Scientist: The target is a thiol:disulfide interchange protein DsbD N-terminal domain-containing protein from Pseudomonadota.

Target sequence: MDAHSQFNDKDVILKAEEAFALSGFHSENIIKVTWQIAPNHYLYKNSIKVFVNNSLIEHEFISLLNEEIIVDEFFGKSVVLKNTVALQAISSNDNLSNSVIKIAYQGCAEGKYCYPKQLKTI

Starting minibinder: MSYLEEVIEELIEEFPEEERKKVLDLLEKKPKYAFEIANALADLIAEGKSPEEIVEKAIKYVEKKEQ

Colleague: All structures and binding effects here are computed and scored by a model, not measured.

Scientist: What happens with serine in place of Ala46, in the binder's third helix?

Colleague: It is predicted to be severely damaging. Ala46 rests against the target's Phe51 and Leu119, and its backbone hydrogen-bonds to target Asn54. With serine, the model finds no reliable binding arrangement. A hydroxyl may be poorly suited to those nonpolar neighbours.

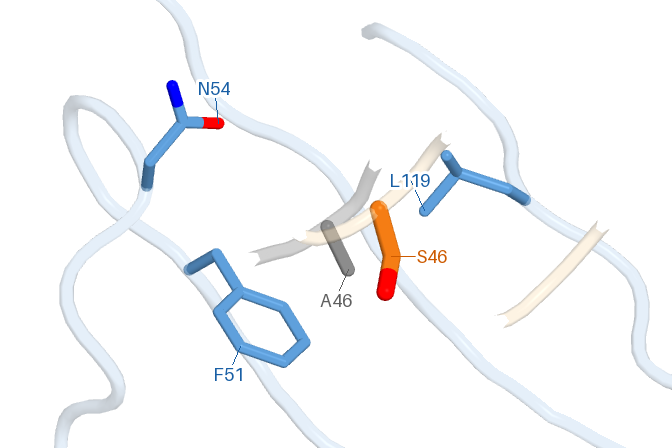
Serine in place of Ala46 near target Phe51, Asn54 and Leu119, with the old side chain gray, the new one orange and target residues blue. The close-ups each come from a single predicted structure, whose polar contacts are dashed; the text follows the consensus of the predictions, so the two can differ.

Scientist: And arginine in place of Phe35 with methionine in place of Ala42, on the same helix?

Colleague: That pair is far inferior by the score. Phe35 lies against the target's Cys114, Tyr115 and Pro116, and Ala42 against its Lys117. The variant's placement is uncertain, and either the charge or the added bulk could be responsible.

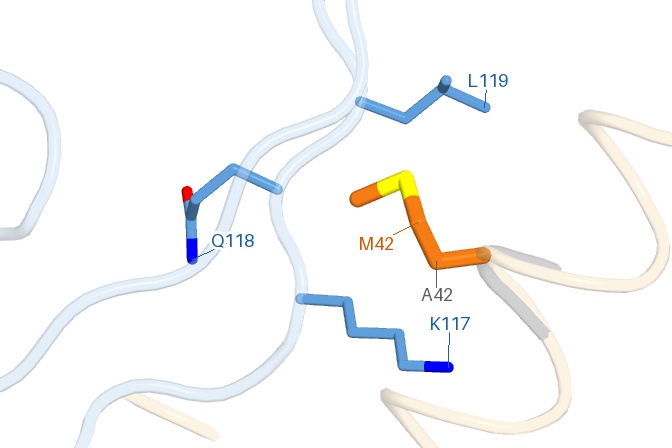
Methionine in place of Ala42, overlaid on the parent's pose, with target Lys117, Gln118 and Leu119.

Scientist: What about isoleucine in place of Phe35 and glutamine in place of Ala46?

Colleague: Heavy damage is predicted, with no dependable docking. The binder gives up its aromatic ring beside target Pro116 and puts a longer, polar side chain where alanine met target Phe51 and Leu119. This step cannot separate the two effects.

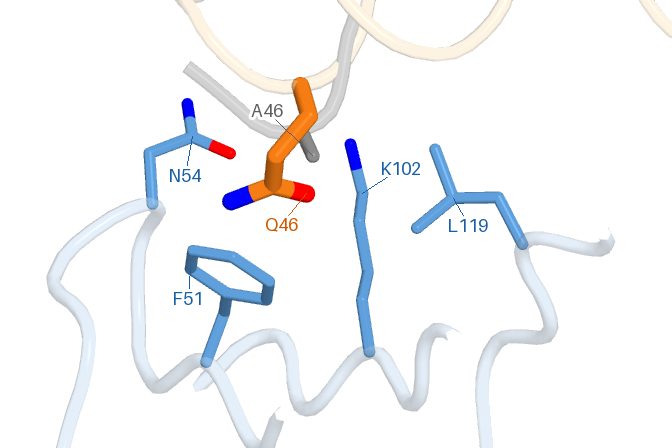
Glutamine in place of Ala46, with target Phe51, Asn54, Lys102 and Leu119.

Scientist: Suppose the binder has aspartate in place of Asn39 and valine in place of Ala46.

Colleague: By the score it is greatly inferior, and its position is unresolved. Asn39 sits against target Lys117 and hydrogen-bonds to its backbone. Aspartate lacks the amide's hydrogen-bond donor, while valine may crowd the alanine site; either could matter.

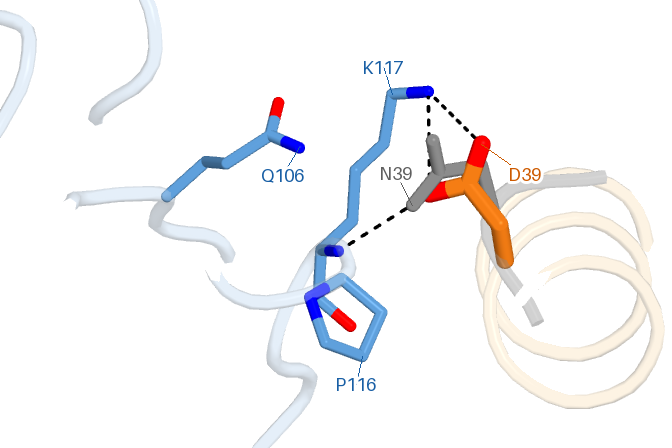
Aspartate in place of Asn39, with target Gln106, Pro116 and Lys117.

Scientist: How does glutamate in place of Gly48 fare, in the loop after that helix?

Colleague: It is predicted to be very damaging and yields no trustworthy complex. Gly48 only grazes target Asn54, so contacts explain little. The loop may need a backbone shape that glycine adopts more easily.

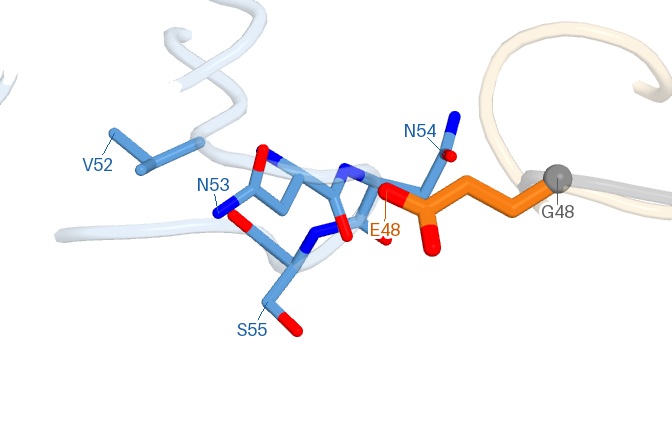
Glutamate in place of Gly48, overlaid on the parent's pose, with target Val52, Asn53, Asn54 and Ser55.

Scientist: Take serine in place of Leu4, in the first helix, with asparagine in place of Phe35.

Colleague: The result is much inferior by the score. Both original residues press on target Pro116, and the model cannot place the variant with confidence. Smaller, polar side chains probably cover that proline poorly, though each mutation's share is unknown.

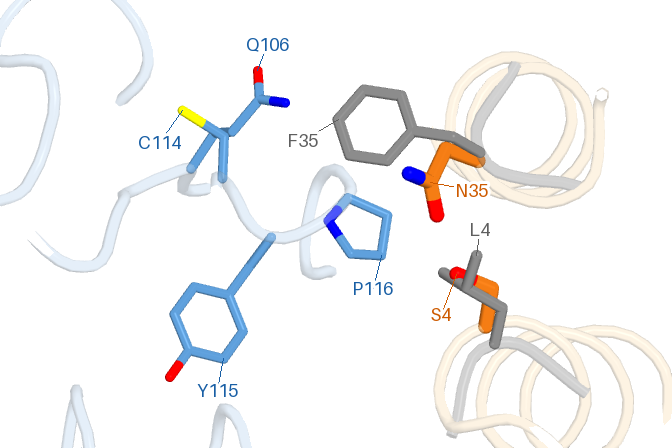
Serine in place of Leu4 and asparagine in place of Phe35, overlaid on the parent's pose, with target Gln106, Cys114, Tyr115 and Pro116.

Scientist: What does isoleucine in place of Phe35 do alone?

Colleague: It is predicted to be strongly damaging. Where phenylalanine spans the target's Cys114, Tyr115 and Pro116, isoleucine merely brushes the proline. Being hydrophobic seems insufficient here; the ring's reach and flat face probably count.

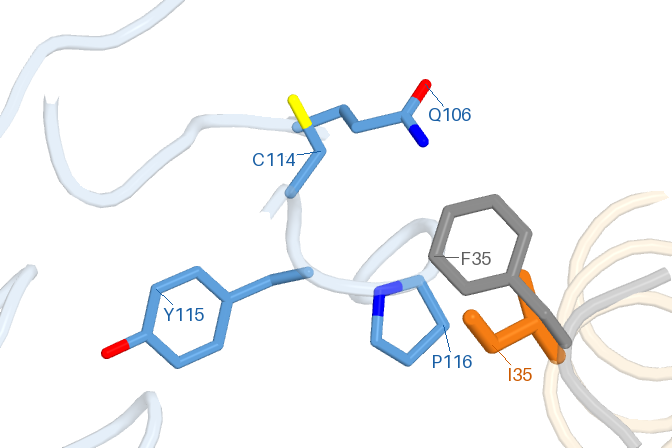
Isoleucine in place of Phe35, with target Gln106, Cys114, Tyr115 and Pro116.

Scientist: And glutamate in place of both Asn39 and Asp43, along the third helix?

Colleague: That is inferior by the score, by a wide margin, and no clear pose emerges. Both original residues engage target Lys117, Asn39 at its backbone and Asp43 through a salt bridge. Extra negative charge might seem to suit a lysine, but side-chain length or the lost amide may matter more.

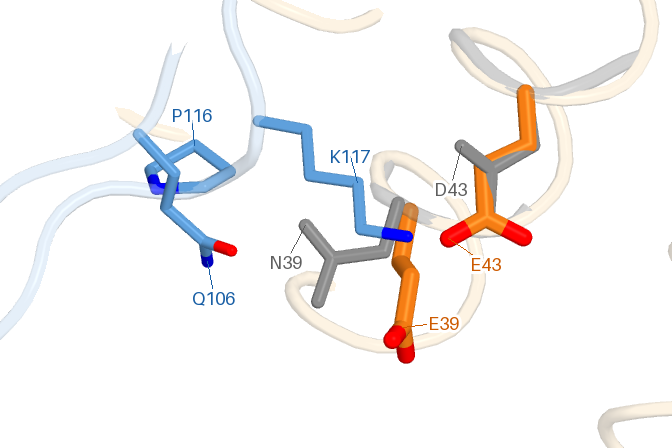
Glutamate in place of Asn39 and Asp43, overlaid on the parent's pose, with target Gln106, Pro116 and Lys117.

Scientist: What follows from proline in place of Glu47, at that helix's end?

Colleague: The mutation is predicted to be highly damaging, leaving the docking uncertain. Glu47 hardly meets target Asn54, so lost contact is an unlikely cause. Proline has no backbone amide hydrogen and may distort the helix beside the binder's Ile45 and Ala46.

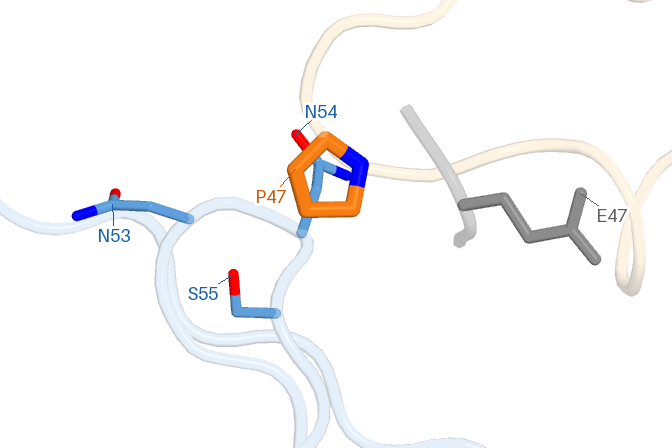
Proline in place of Glu47, overlaid on the parent's pose, with target Asn53, Asn54 and Ser55.

Scientist: How about aspartate in place of Ala42?

Colleague: The score makes it far inferior, with no credible complex. Ala42 nestles against target Lys117, but much of a lysine is hydrocarbon. A carboxylate here may be partly buried without reaching the charged tip.

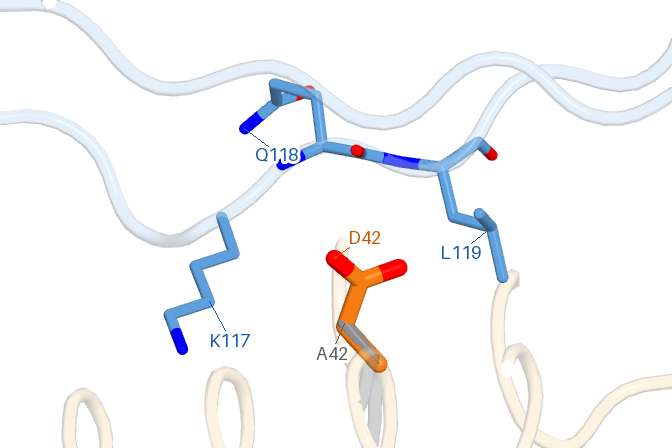
Aspartate in place of Ala42, overlaid on the parent's pose, with target Lys117, Gln118 and Leu119.

Scientist: Consider methionine in place of Phe35 with lysine in place of Glu47.

Colleague: Together they are predicted to be very damaging. Met35 keeps the target's Tyr115 and Pro116 but loses its Cys114, and Lys47 skims target Asn54 as glutamate did. Binder Ile45 and Ala46 lose their backbone hydrogen bonds to Asn54, while Ile45 gains one to target Lys102 and binder Gly48 one to Asn54. The missing ring is a plausible cause, but the charge reversal may contribute.

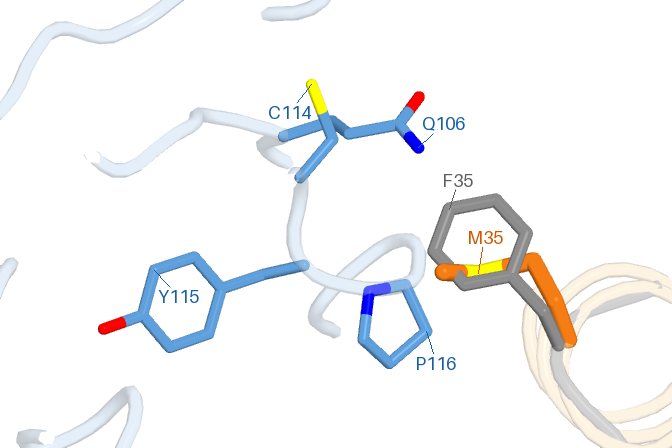
Methionine in place of Phe35, with target Gln106, Cys114, Tyr115 and Pro116.

Scientist: What of tyrosine in place of Ile45, also in the third helix?

Colleague: It is sharply inferior by the score. Ile45 leans on target Leu119 and hydrogen-bonds through its backbone to target Asn54. The tyrosine variant has no reliable placement, perhaps because the ring is too large for the site.

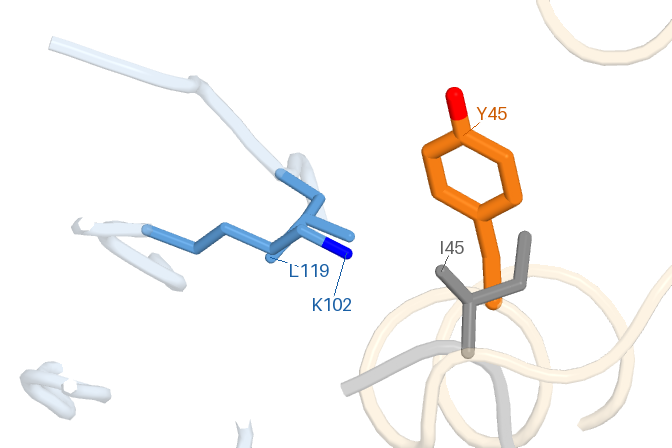
Tyrosine in place of Ile45, overlaid on the parent's pose, with target Lys102 and Leu119.

Scientist: And valine in place of Ala42?

Colleague: This is predicted to be advantageous, and the variant becomes the parent sequence. Valine retains alanine's contact with target Lys117 and also reaches target Leu119, although binder Val7 loses touch with target Pro116. A compact nonpolar branch apparently fills spare room without aspartate's charge.

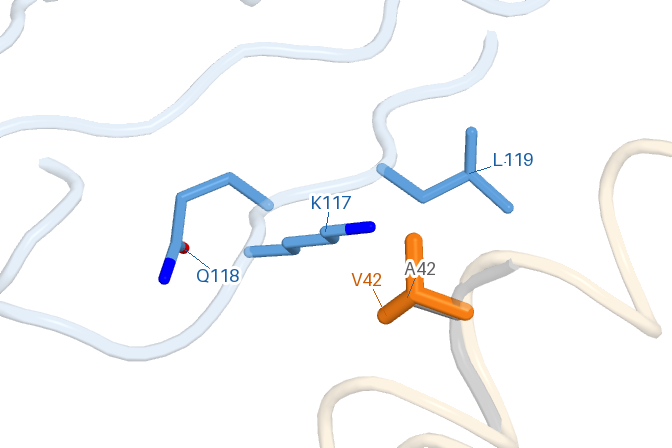
Valine in place of Ala42, with target Lys117, Gln118 and Leu119.

Scientist: On that parent sequence, what about valine in place of Tyr3, in the first helix, and serine in place of Gly48?

Colleague: Severe damage is predicted, and the binder's position becomes unclear. Tyr3 rests on target Pro116 in this parent, while Gly48 is only lightly in touch with target Asn54. Losing the ring, altering the loop, or both could explain it.

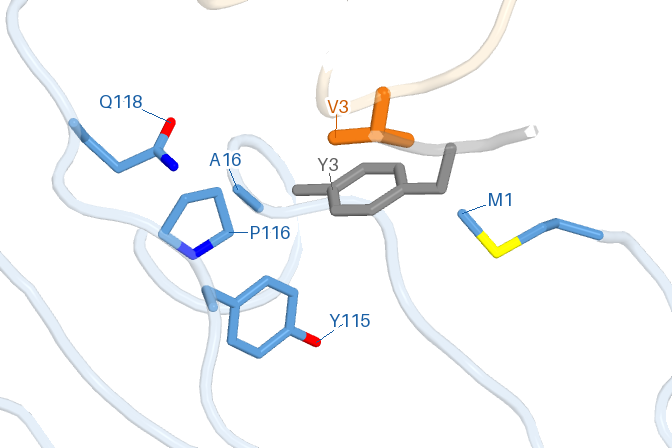
Valine in place of Tyr3, with target Met1, Ala16, Tyr115, Pro116 and Gln118.

Scientist: How do isoleucine in place of Glu47 and isoleucine in place of Ala58, in the fourth helix, compare?

Colleague: The pair is superior by the score and joins Val42 in the parent sequence. Glu47 only grazed target Asn54; Ile47 grazes target Phe51 as well. Binder position 58 has no lasting target contact before or after. The backbone hydrogen bonds of binder Ile45 and Ala46 move from Asn54 to target Lys102. That may help, but Ile45 made the same switch in the inferior Met35 and Lys47 variant, and neither isoleucine can be credited alone.

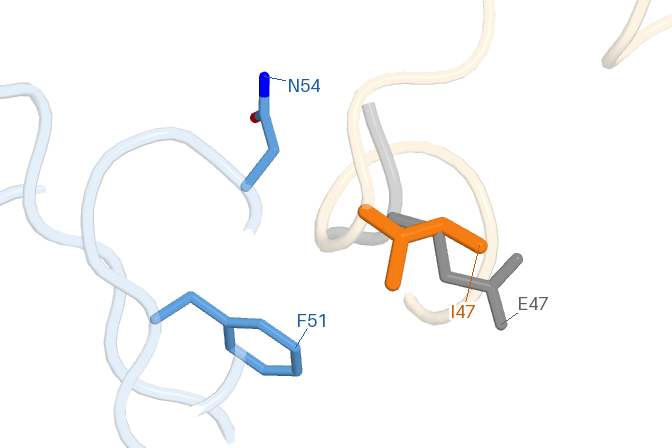
Isoleucine in place of Glu47, with target Phe51 and Asn54.

Scientist: What happens with serine in place of Ala46 and proline in place of Ile47?

Colleague: They are predicted to be damaging, so the parent sequence stays. Ser46 keeps the contact with target Phe51 and the backbone bond to target Lys102, but loses target Leu119. Pro47 brushes target Phe51 and Asn54 much as isoleucine did. Each mutation alone cost far more in the starting design, so this parent may be more forgiving.

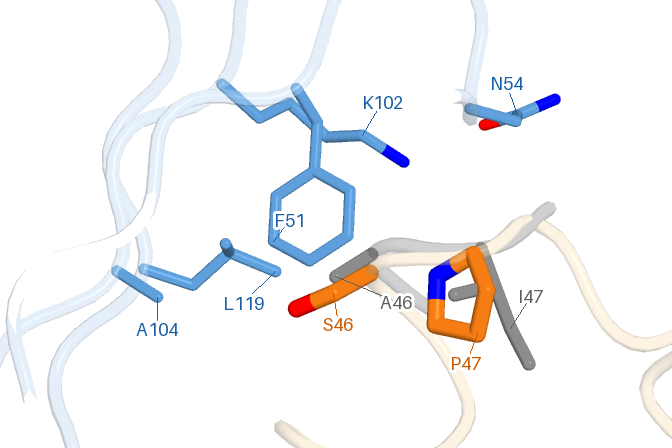
Serine in place of Ala46 and proline in place of Ile47, with target Phe51, Asn54, Lys102, Ala104 and Leu119.

Scientist: Which design is best overall?

Colleague: The one carrying Val42, Ile47 and Ile58. It is far superior to the start by the score, and its interface is predicted with confidence.

Final sequence: MSYLEEVIEELIEEFPEEERKKVLDLLEKKPKYAFEIANALVDLIAIGKSPEEIVEKIIKYVEKKEQ

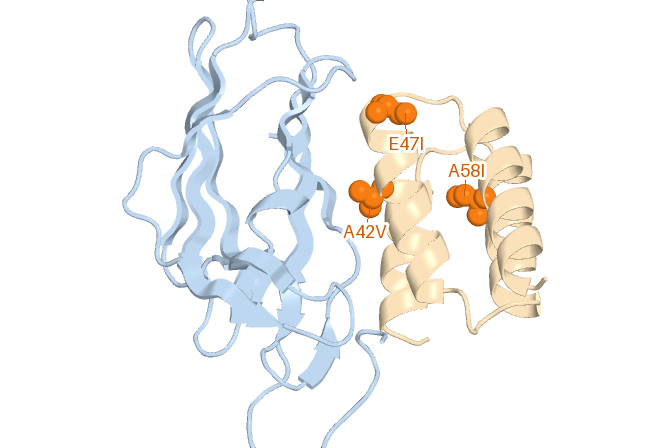
The whole final complex, with the target pale blue, the binder pale orange and side chains that differ from the start as orange spheres.

Scientist: So what does this target want from a binder?

Colleague: The predictions favor nonpolar cover for the target's Cys114, Tyr115 and Pro116, with phenylalanine at binder position 35 and Tyr3 and Leu4 alongside. Target Lys117 is met by the binder's Asn39 amide at its backbone and Asp43 at its charge, though neither was changed alone. Target Leu119 suits compact hydrophobic partners: the binder's Val42, Ile45 and small Ala46, which also meets target Phe51. The backbones of Ile45 and Ala46 hydrogen-bond to target Lys102. Ile47 and Ile58 are favored as a pair, and Gly48 is best kept. On the binder, the predictions argue against losing the ring at 35, aspartate at 42, tyrosine at 45, polar side chains at 46 and proline at 47.